# A minibinder against an RNA polymerase sigma-70 factor

The target is an RNA polymerase sigma-70 factor, one of the proteins that direct bacterial RNA polymerase to promoters. The site is a largely helical surface with adjoining loops, which a 70-residue minibinder meets through its helices 1 and 2.

Target sequence: MSDATLTFNLHRPRLQGIAYRMLGSWAEAEDVVQDAWLKWHAADQGALANIEAWLVAVTTRLSIDRLRAAKARREHYAGAWLPEPDLADLADPAPSPEQALERSHDVSYALLAVLERLSPEARAAFLLRDVFDEDYGEIARVLDRTEAACRQLVHRARTRLKDERKPAPVAPETQRDLLQAFAQAASSGDFTALKSVLAADAQLVGDGGGKVASFGVPLRGGQRIAQLYLATCLRFRGRVRCEIALAAGQWRLLRFIDDKLESAQYLETDGARITRIHAQRNPDKLARLARLLGCELSVQA

Starting binder: MKKTEEETKEQKKEAKEFLKDFKEDMKKEIKKMSDKEKKELIELMFFVIKDDFPAISEEQIDELIKETLL

Modelled complex:
């Protein structure tokens, strides 16, 4: 393995993280990282003063370009657009204390979903500043803007995302019993149990991609959401199985119908009840997760 | 995609058989619900099944809701 390849691979996880959070797609993030590698391979590597800064800039700019192209397609997307599931920590149902500390800088699935509301440049500025802890001098260089313009981009992004304000963080481990009760009730269709674990004003957003039925706007109300889970269990009559795991600091439910992956659902709580559900049901976006799990999709991509 | 008349007739038969089984399966849950809750559940059921039964019209859904609730 060449020295250039070893150097690139040291930075690959950070570049992949940036690209995934920019694009909401592991497939597109892999393409961006591959394109960044090609630019790196062709570069005069010895002339670079700061290799990491250069790779971050290239990866961010490539991600902006792809997001601009993708946003035209996303305007014609059938229903709500949600990111592909986060593939990290699939086998870790409860993170160690060290893993939890490292994930203090992670972006939740809910936050990724609302980043779709930002322009590509505003998203890049926000992510570099608030997630990847880059200073404004570096952000300005990456975006070819002044520091003042970058501060304004980040400020506008924060303001736009403020309306989607999250409750204060709750220690994930303390919520296991609640989420296990939900998974069990969602598997059996226990309507009373479903209602007891859902907040009265809970919301569900689903992405079906036009290939499975999904609401175009959030489904509001814990009772309405409980009815949806009951309806699913009645439709499939004992063929529903739900599994929960703590993944990247977030509770994720995987729903299977006849042992085939039907959805990946991300669950938020206020400490006592589930307040928000983001359900990825689009088979195109579940395909990579299904391959990693070694299972088939309930609906073919 | 338009279905043939024979395929549409078979899908309508499958929907009626599903609805019969549905009424049996949810007897206990329906007993506890208000009329509003019953209507809401049935609307969500059709949302859940519409990909499986694409030939069902809105008029047929309304008629099936009426039969299921009574």
């Amino acid at each position: 393995m060449s020295d250039a390849t070893l150097t690139f691979n040291l930075h690959r996880p950070r570049l992949q993280g940036i690209a995934y959070r920019m694009l909401g797609s592991w497939a597109e993030a892999e393409d961006v990282v591959q394109d960044a590698w090609l630019k790196w391979h062709a570069a005069d590597q010895g002339a670079l003063a700061n290799i990491e800064a250069w790779l971050v800039a290239v990866t961010t700019r490539l991600s902006i370009d792809r997001l601009r192209a993708a946003k035209a397609r996303r305007e014609h997307y059938a229903g709500a657009w949600l990111p592909e599931p986060d593939l990290a920590d699939l086998a870790d149902p409860a993170p160690s204390p060290e893993q939890a500390l490292e994930r203090s800088h992670d972006v939740s699935y809910a936050l990724l979903a609302v980043l779709e509301r930002l322009s590509p440049e505003a998203r890049a500025a926000f992510l570099l500043r608030d997630v990847f802890d880059e200073d404004y001098g570096e952000i300005a260089r990456v975006l070819d803007r002044t520091e003042a313009a970058c501060r304004q981009l980040v400020h506008r992004a924060r303001t736009r995302l403020k309306d989607e304000r999250k409750p204060a963080p709750v220690a994930p481990e303390t919520q296991r019993d609640l989420l296990q009760a939900f998974a069990q009730a969602a598997s059996s269709g226990d309507f009373t149990a479903l209602k007891s674990v859902l907040a009265a004003d809970a919301q569900l957003v689903g992405d079906g991609g036009g290939k499975v039925a999904s609401f175009g706007v959030p489904l509001r109300g814990g009772q309405r959401i409980a009815q949806l889970y009951l309806a699913t269990c009645l439709r499939f009559r004992g063929r529903v199985r739900c599994e929960i795991a703590l993944a990247a600091g977030q509770w994720r439910l995987l729903r299977f119908i006849d042992d085939k992956l039907e959805s990946a659902q991300y669950l938020e709580t206020d400490g006592a009840r589930i307040t928000r559900i983001h359900a990825q049901r689009n088979p195109d976006k579940l395909a990579r997760l299904a391959r990693l799990l070694g299972c088939e999709l309930s609906v073919q991509a | 995609m338009k279905k043939t008349e024979e395929e549409t007739k078979e899908q309508k038969k499958e929907a009626k058989e599903f609805l019969k089984d549905f009424k049996e399966d949810m007897k206990k849950e329906i007993k506890k619900m208000s009329d509003k809750e019953k209507k809401e559940l049935i609307e969500l059921m059709f949302f859940v099944i519409k990909d499986d039964f694409p030939a069902i019209s809105e008029e047929q859904i309304d008629e099936l809701i009426k039969e299921t609730l009574l």

All structures here are computed, and every effect on binding is a judgment from the modelled interface, not a measurement. Each design adds one binder mutation to the working design, the best so far, and is compared with it.

## The end of helix 2

The mutation p.Asp52Asn neutralizes an aspartate that lies against target Arg235 and forms a salt bridge with it. The variant looks, in prediction, like a far better binder than the starting design, and becomes the working design.

Asn52 still rests on Arg235, but the binder shifts. Its Phe18 gains target Ala231 and Leu234, and its Phe22 reaches target Gln227. Binder Asp21 and Asp25 lose their respective packing and salt bridge with target Arg237, and binder Met33 leaves target Phe191. Giving up the charge pair may let helix 1 seat its aromatic rings more favorably.

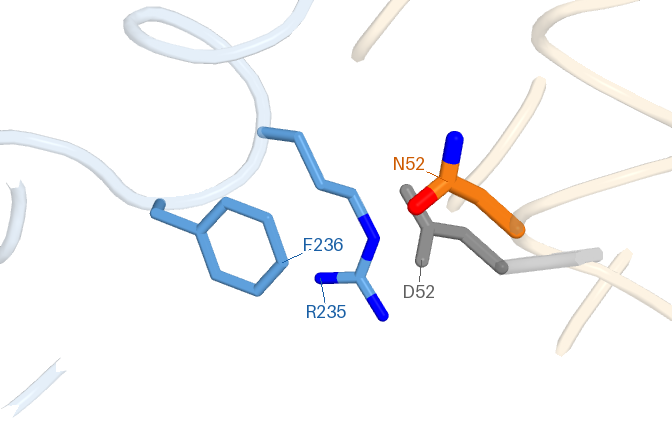
p.Asp52Asn near target Arg235 and Phe236, with the old binder laid onto the new pose (old side chain gray, new one orange, target residues blue). Each close-up shows one of several predicted models, with close polar atoms joined by dashes; the text follows the consensus of the predictions, so the two can differ.

## Helix 1 at target Phe191 and Ala231

In p.Glu29Met, a flexible nonpolar chain replaces a helix 1 glutamate that leans on target Phe191. The interface is predicted to bind much worse, and the mutation is dropped. Met29 keeps the Phe191 contact, but binder Phe22 loses target Gln227, and binder Phe47 loses target Ala213 and Ser214. Despite its aromatic neighbor, position 29 may need a polar group.

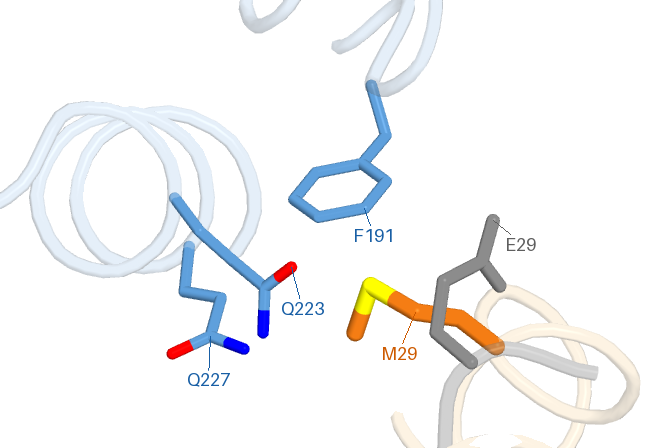
p.Glu29Met with target Phe191, Gln223 and Gln227.

With p.Glu29Phe, the same glutamate beside target Phe191 becomes an aromatic ring. Here the computed binding deteriorates sharply, so Glu29 stays. The model cannot place this binder reliably, leaving no contacts to interpret, though phenylalanine, like methionine, offers no polar group.

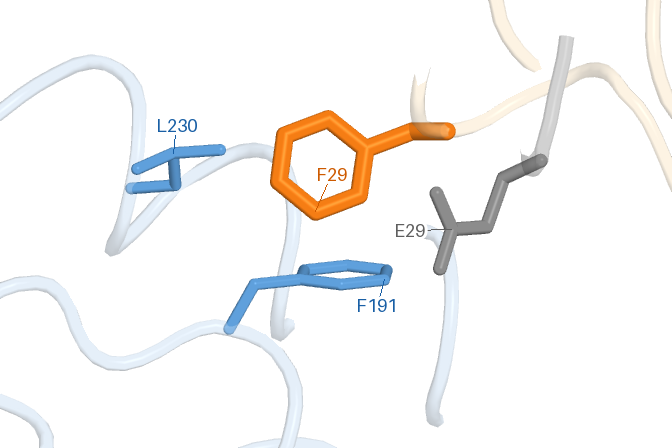
p.Glu29Phe near target Phe191 and Leu230, with the variant laid onto the earlier design's pose.

The mutation p.Phe18Trp enlarges the helix 1 ring that sits on target Ala231 and Leu234. It seems to diminish predicted affinity greatly and is discarded. Trp18 retains both neighbors, adds target Arg235 and hydrogen-bonds to the Ala231 backbone. These gains do not explain the decline; the larger indole may simply fit less comfortably.

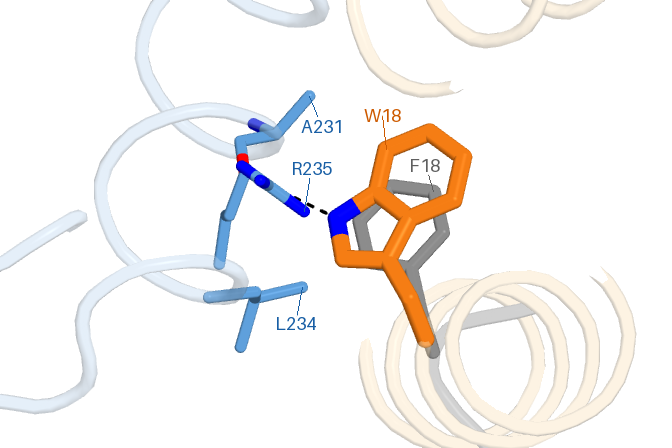
p.Phe18Trp with target Ala231, Leu234 and Arg235.

## Beside target Arg235 and Gln227

In the loop after helix 2, binder Phe53 lies against target Arg235, and p.Phe53Glu exchanges its ring for an acid. The variant looks like a much worse binder in the model and is set aside. No dependable binding arrangement emerges. Arginine's flat guanidinium group pairs well with aromatic rings, and an opposite charge apparently cannot replace that support.

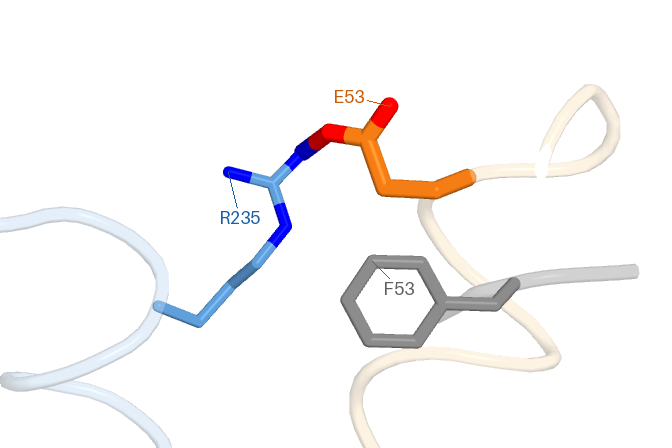
p.Phe53Glu beside target Arg235.

On helix 2, p.Leu41Arg replaces a leucine that only grazes target Gln227. This interface is expected to bind far worse, and Leu41 is retained. The complex's geometry becomes uncertain, which so light a contact does not explain. The leucine may support the binder's own fold, or a positive charge may be unwelcome near this arginine-rich site.

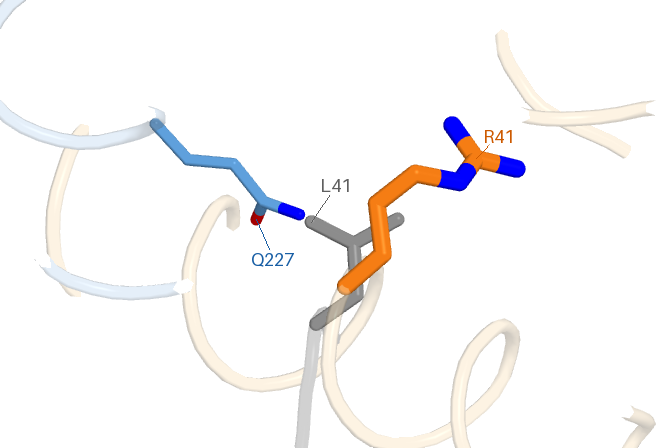
p.Leu41Arg beside target Gln227.

## The patch around target Leu234

The mutation p.Asp25Val alters a helix 1 aspartate that just brushes target Leu230 and Leu234. Predicted binding improves, and Val25 joins Asn52 in the working design. The valine settles onto both leucines, although binder Met26 loses target Gln227. The likely benefit is that a compact hydrocarbon covers a nonpolar patch where a carboxylate would be costly to strip of water.

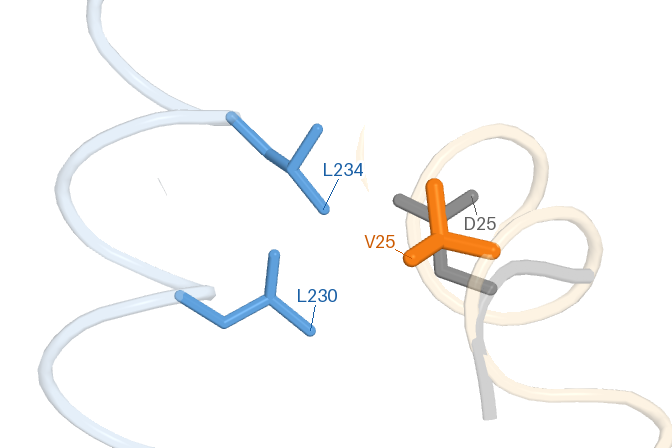
p.Asp25Val with target Leu230 and Leu234.

One turn earlier, p.Asp21Leu replaces an aspartate that forms a salt bridge with target Arg237 in the working design. It seems to leave modelled affinity intact and is not adopted. Leu21 lies against target Leu234 and Arg237, so nonpolar contact may roughly repay the lost charge pair.

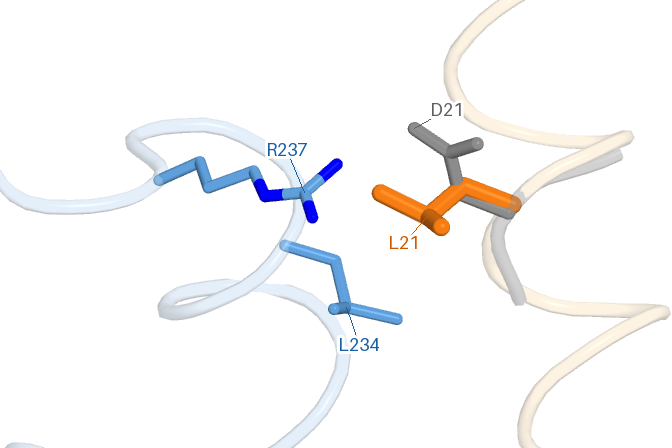
p.Asp21Leu with target Leu234 and Arg237.

In p.Phe22Tyr, a hydroxyl is added to the ring nestled among target Gln227, Leu230, Ala231 and Leu234. The variant is predicted to be neither a better nor a worse binder, and Phe22 remains. Tyr22 keeps the nonpolar neighbors and hydrogen-bonds to the Gln227 backbone, perhaps gaining only what the hydroxyl gives up with water.

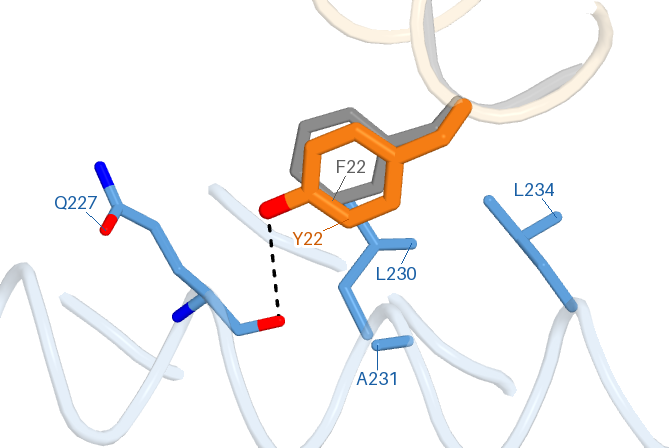
p.Phe22Tyr among target Gln227, Leu230, Ala231 and Leu234.

## The rim and outer surface

The mutation p.Glu40Gln removes the charge from a helix 2 glutamate resting on target Arg224. The computed interface binds no differently, so the working design stands. Gln40 makes the same contact, suggesting that the acid contributes little.

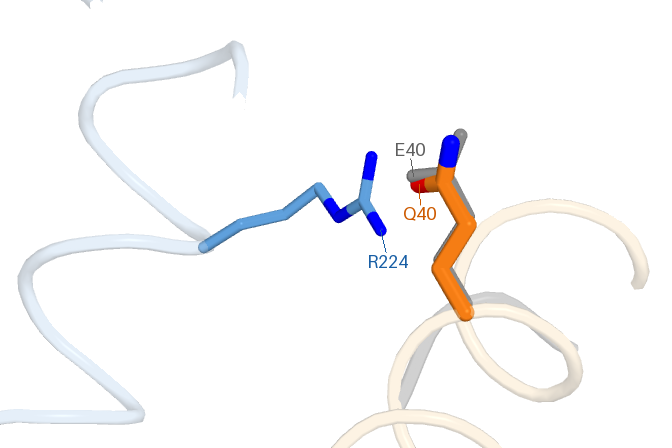
p.Glu40Gln beside target Arg224.

Farther along helix 2, p.Asp51Ala trims an aspartate that touches target Ala213 and hydrogen-bonds to its backbone. Predicted binding holds steady, and the mutation is not kept. Ala51 only skims target Ala213 and Ala301, while binder Asp21 gains target Leu234. The lost hydrogen bond appears dispensable, perhaps because water can replace it.

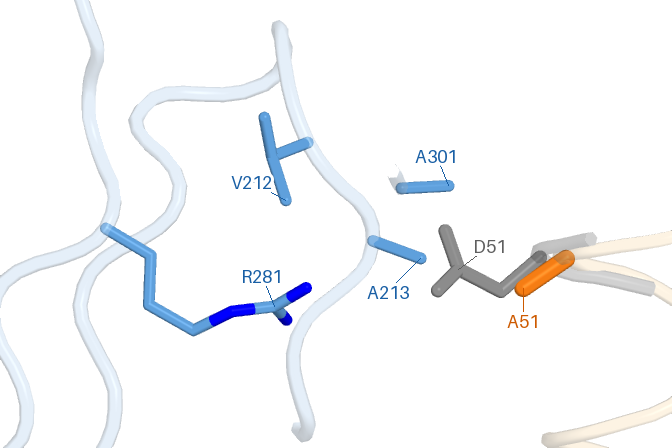
p.Asp51Ala with target Val212, Ala213, Arg281 and Ala301.

Back on helix 1, p.Glu29Tyr replaces the glutamate that touches target Phe191 and now also forms a salt bridge with target Lys195. It seems to preserve predicted affinity, and Glu29 stays. Tyr29 lies on Phe191 and hydrogen-bonds to target Thr192, while binder Met26 regains target Gln227. The hydroxyl may supply the polarity that methionine and phenylalanine lack, although those were tried without Val25, so the comparison is imperfect.

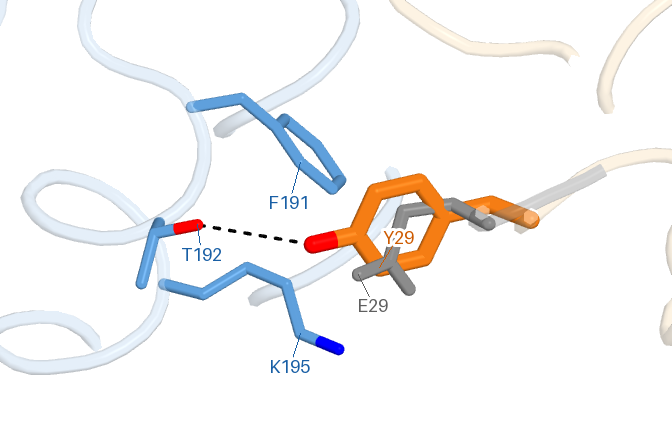
p.Glu29Tyr with target Phe191, Thr192 and Lys195.

The mutation p.Lys16Ile changes a helix 1 lysine with no consistent target partner. In the model, the variant looks no better or worse than the working design, which is retained. Ile16 also finds no lasting contact, probably explaining the indifference.

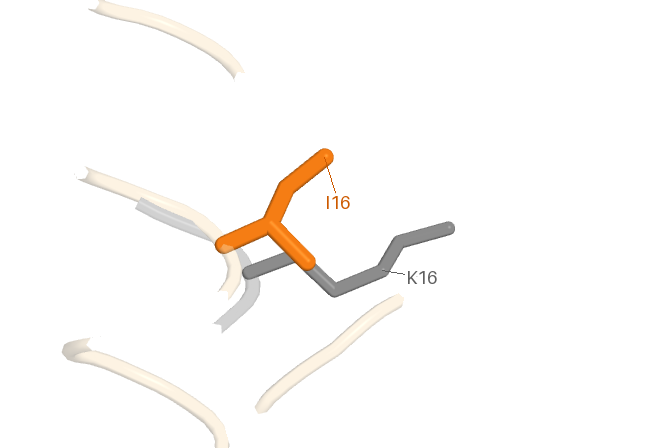
p.Lys16Ile, with no target residue near enough to be drawn.

In p.Phe47Leu, a smaller side chain replaces the helix 2 ring spanning target loop residues Ala213, Ser214 and Phe215. The interface is expected to bind about equally well, and Phe47 is kept. Leu47 touches only Phe215, which may therefore be the contact that matters most here.

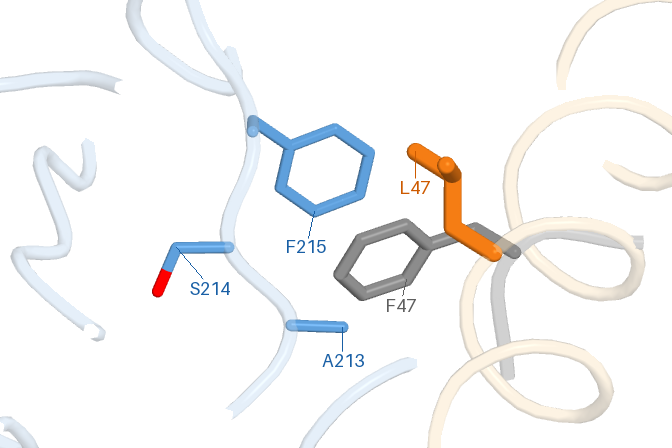
p.Phe47Leu with target Ala213, Ser214 and Phe215.

With p.Glu40Arg, the charge resting against target Arg224 is reversed. Modelled binding holds steady, and the mutation is not carried forward. Arg40 still lies against Arg224 despite their like charges, while binder Asn52 loses a hydrogen bond to target Arg235. As with glutamine, charge seems unimportant here, possibly because water screens it.

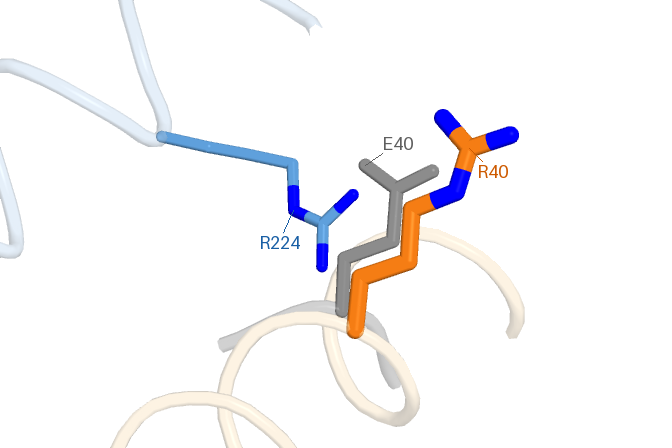
p.Glu40Arg beside target Arg224.

## What the target wants

The best design overall carries p.Asp52Asn and p.Asp25Val. It is predicted to bind far better than the starting design, through a confidently modelled interface.

Final binder: MKKTEEETKEQKKEAKEFLKDFKEVMKKEIKKMSDKEKKELIELMFFVIKDNFPAISEEQIDELIKETLL

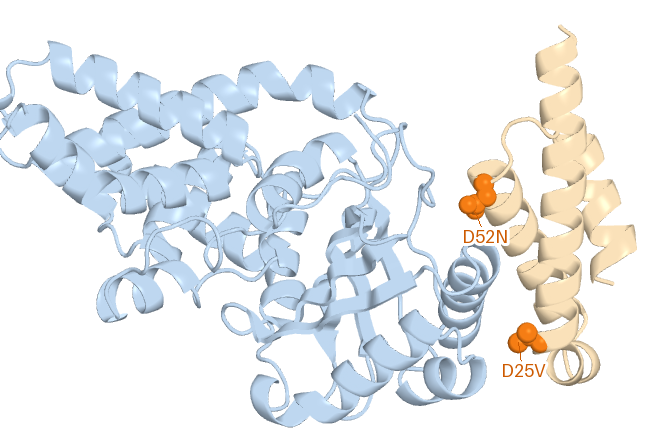
The final complex, with the target pale blue, the binder pale orange and the side chains that differ from the start as orange spheres.

The predictions favor nonpolar cover for target Leu230, Ala231 and Leu234: phenylalanine at binder position 18, phenylalanine or tyrosine at 22, and valine at 25. Against target Arg235, they favor neutral asparagine at 52 and an aromatic ring at 53. Binder position 41 does best with its leucine, and 47 accepts phenylalanine or leucine against target Phe215. Binder Leu44 and Val48 also line the interface but are untested.

Beside target Phe191, binder position 29 appears to need a polar tip, as in glutamate or tyrosine. Binder positions 16, 21, 40 and 51 tolerate the substitutions tried. The predictions argue against acids at 25, 52 and 53, tryptophan at 18, arginine at 41, and methionine or phenylalanine at 29. Throughout, they appear to favor well-fitted packing over the mere presence of a salt bridge or hydrogen bond.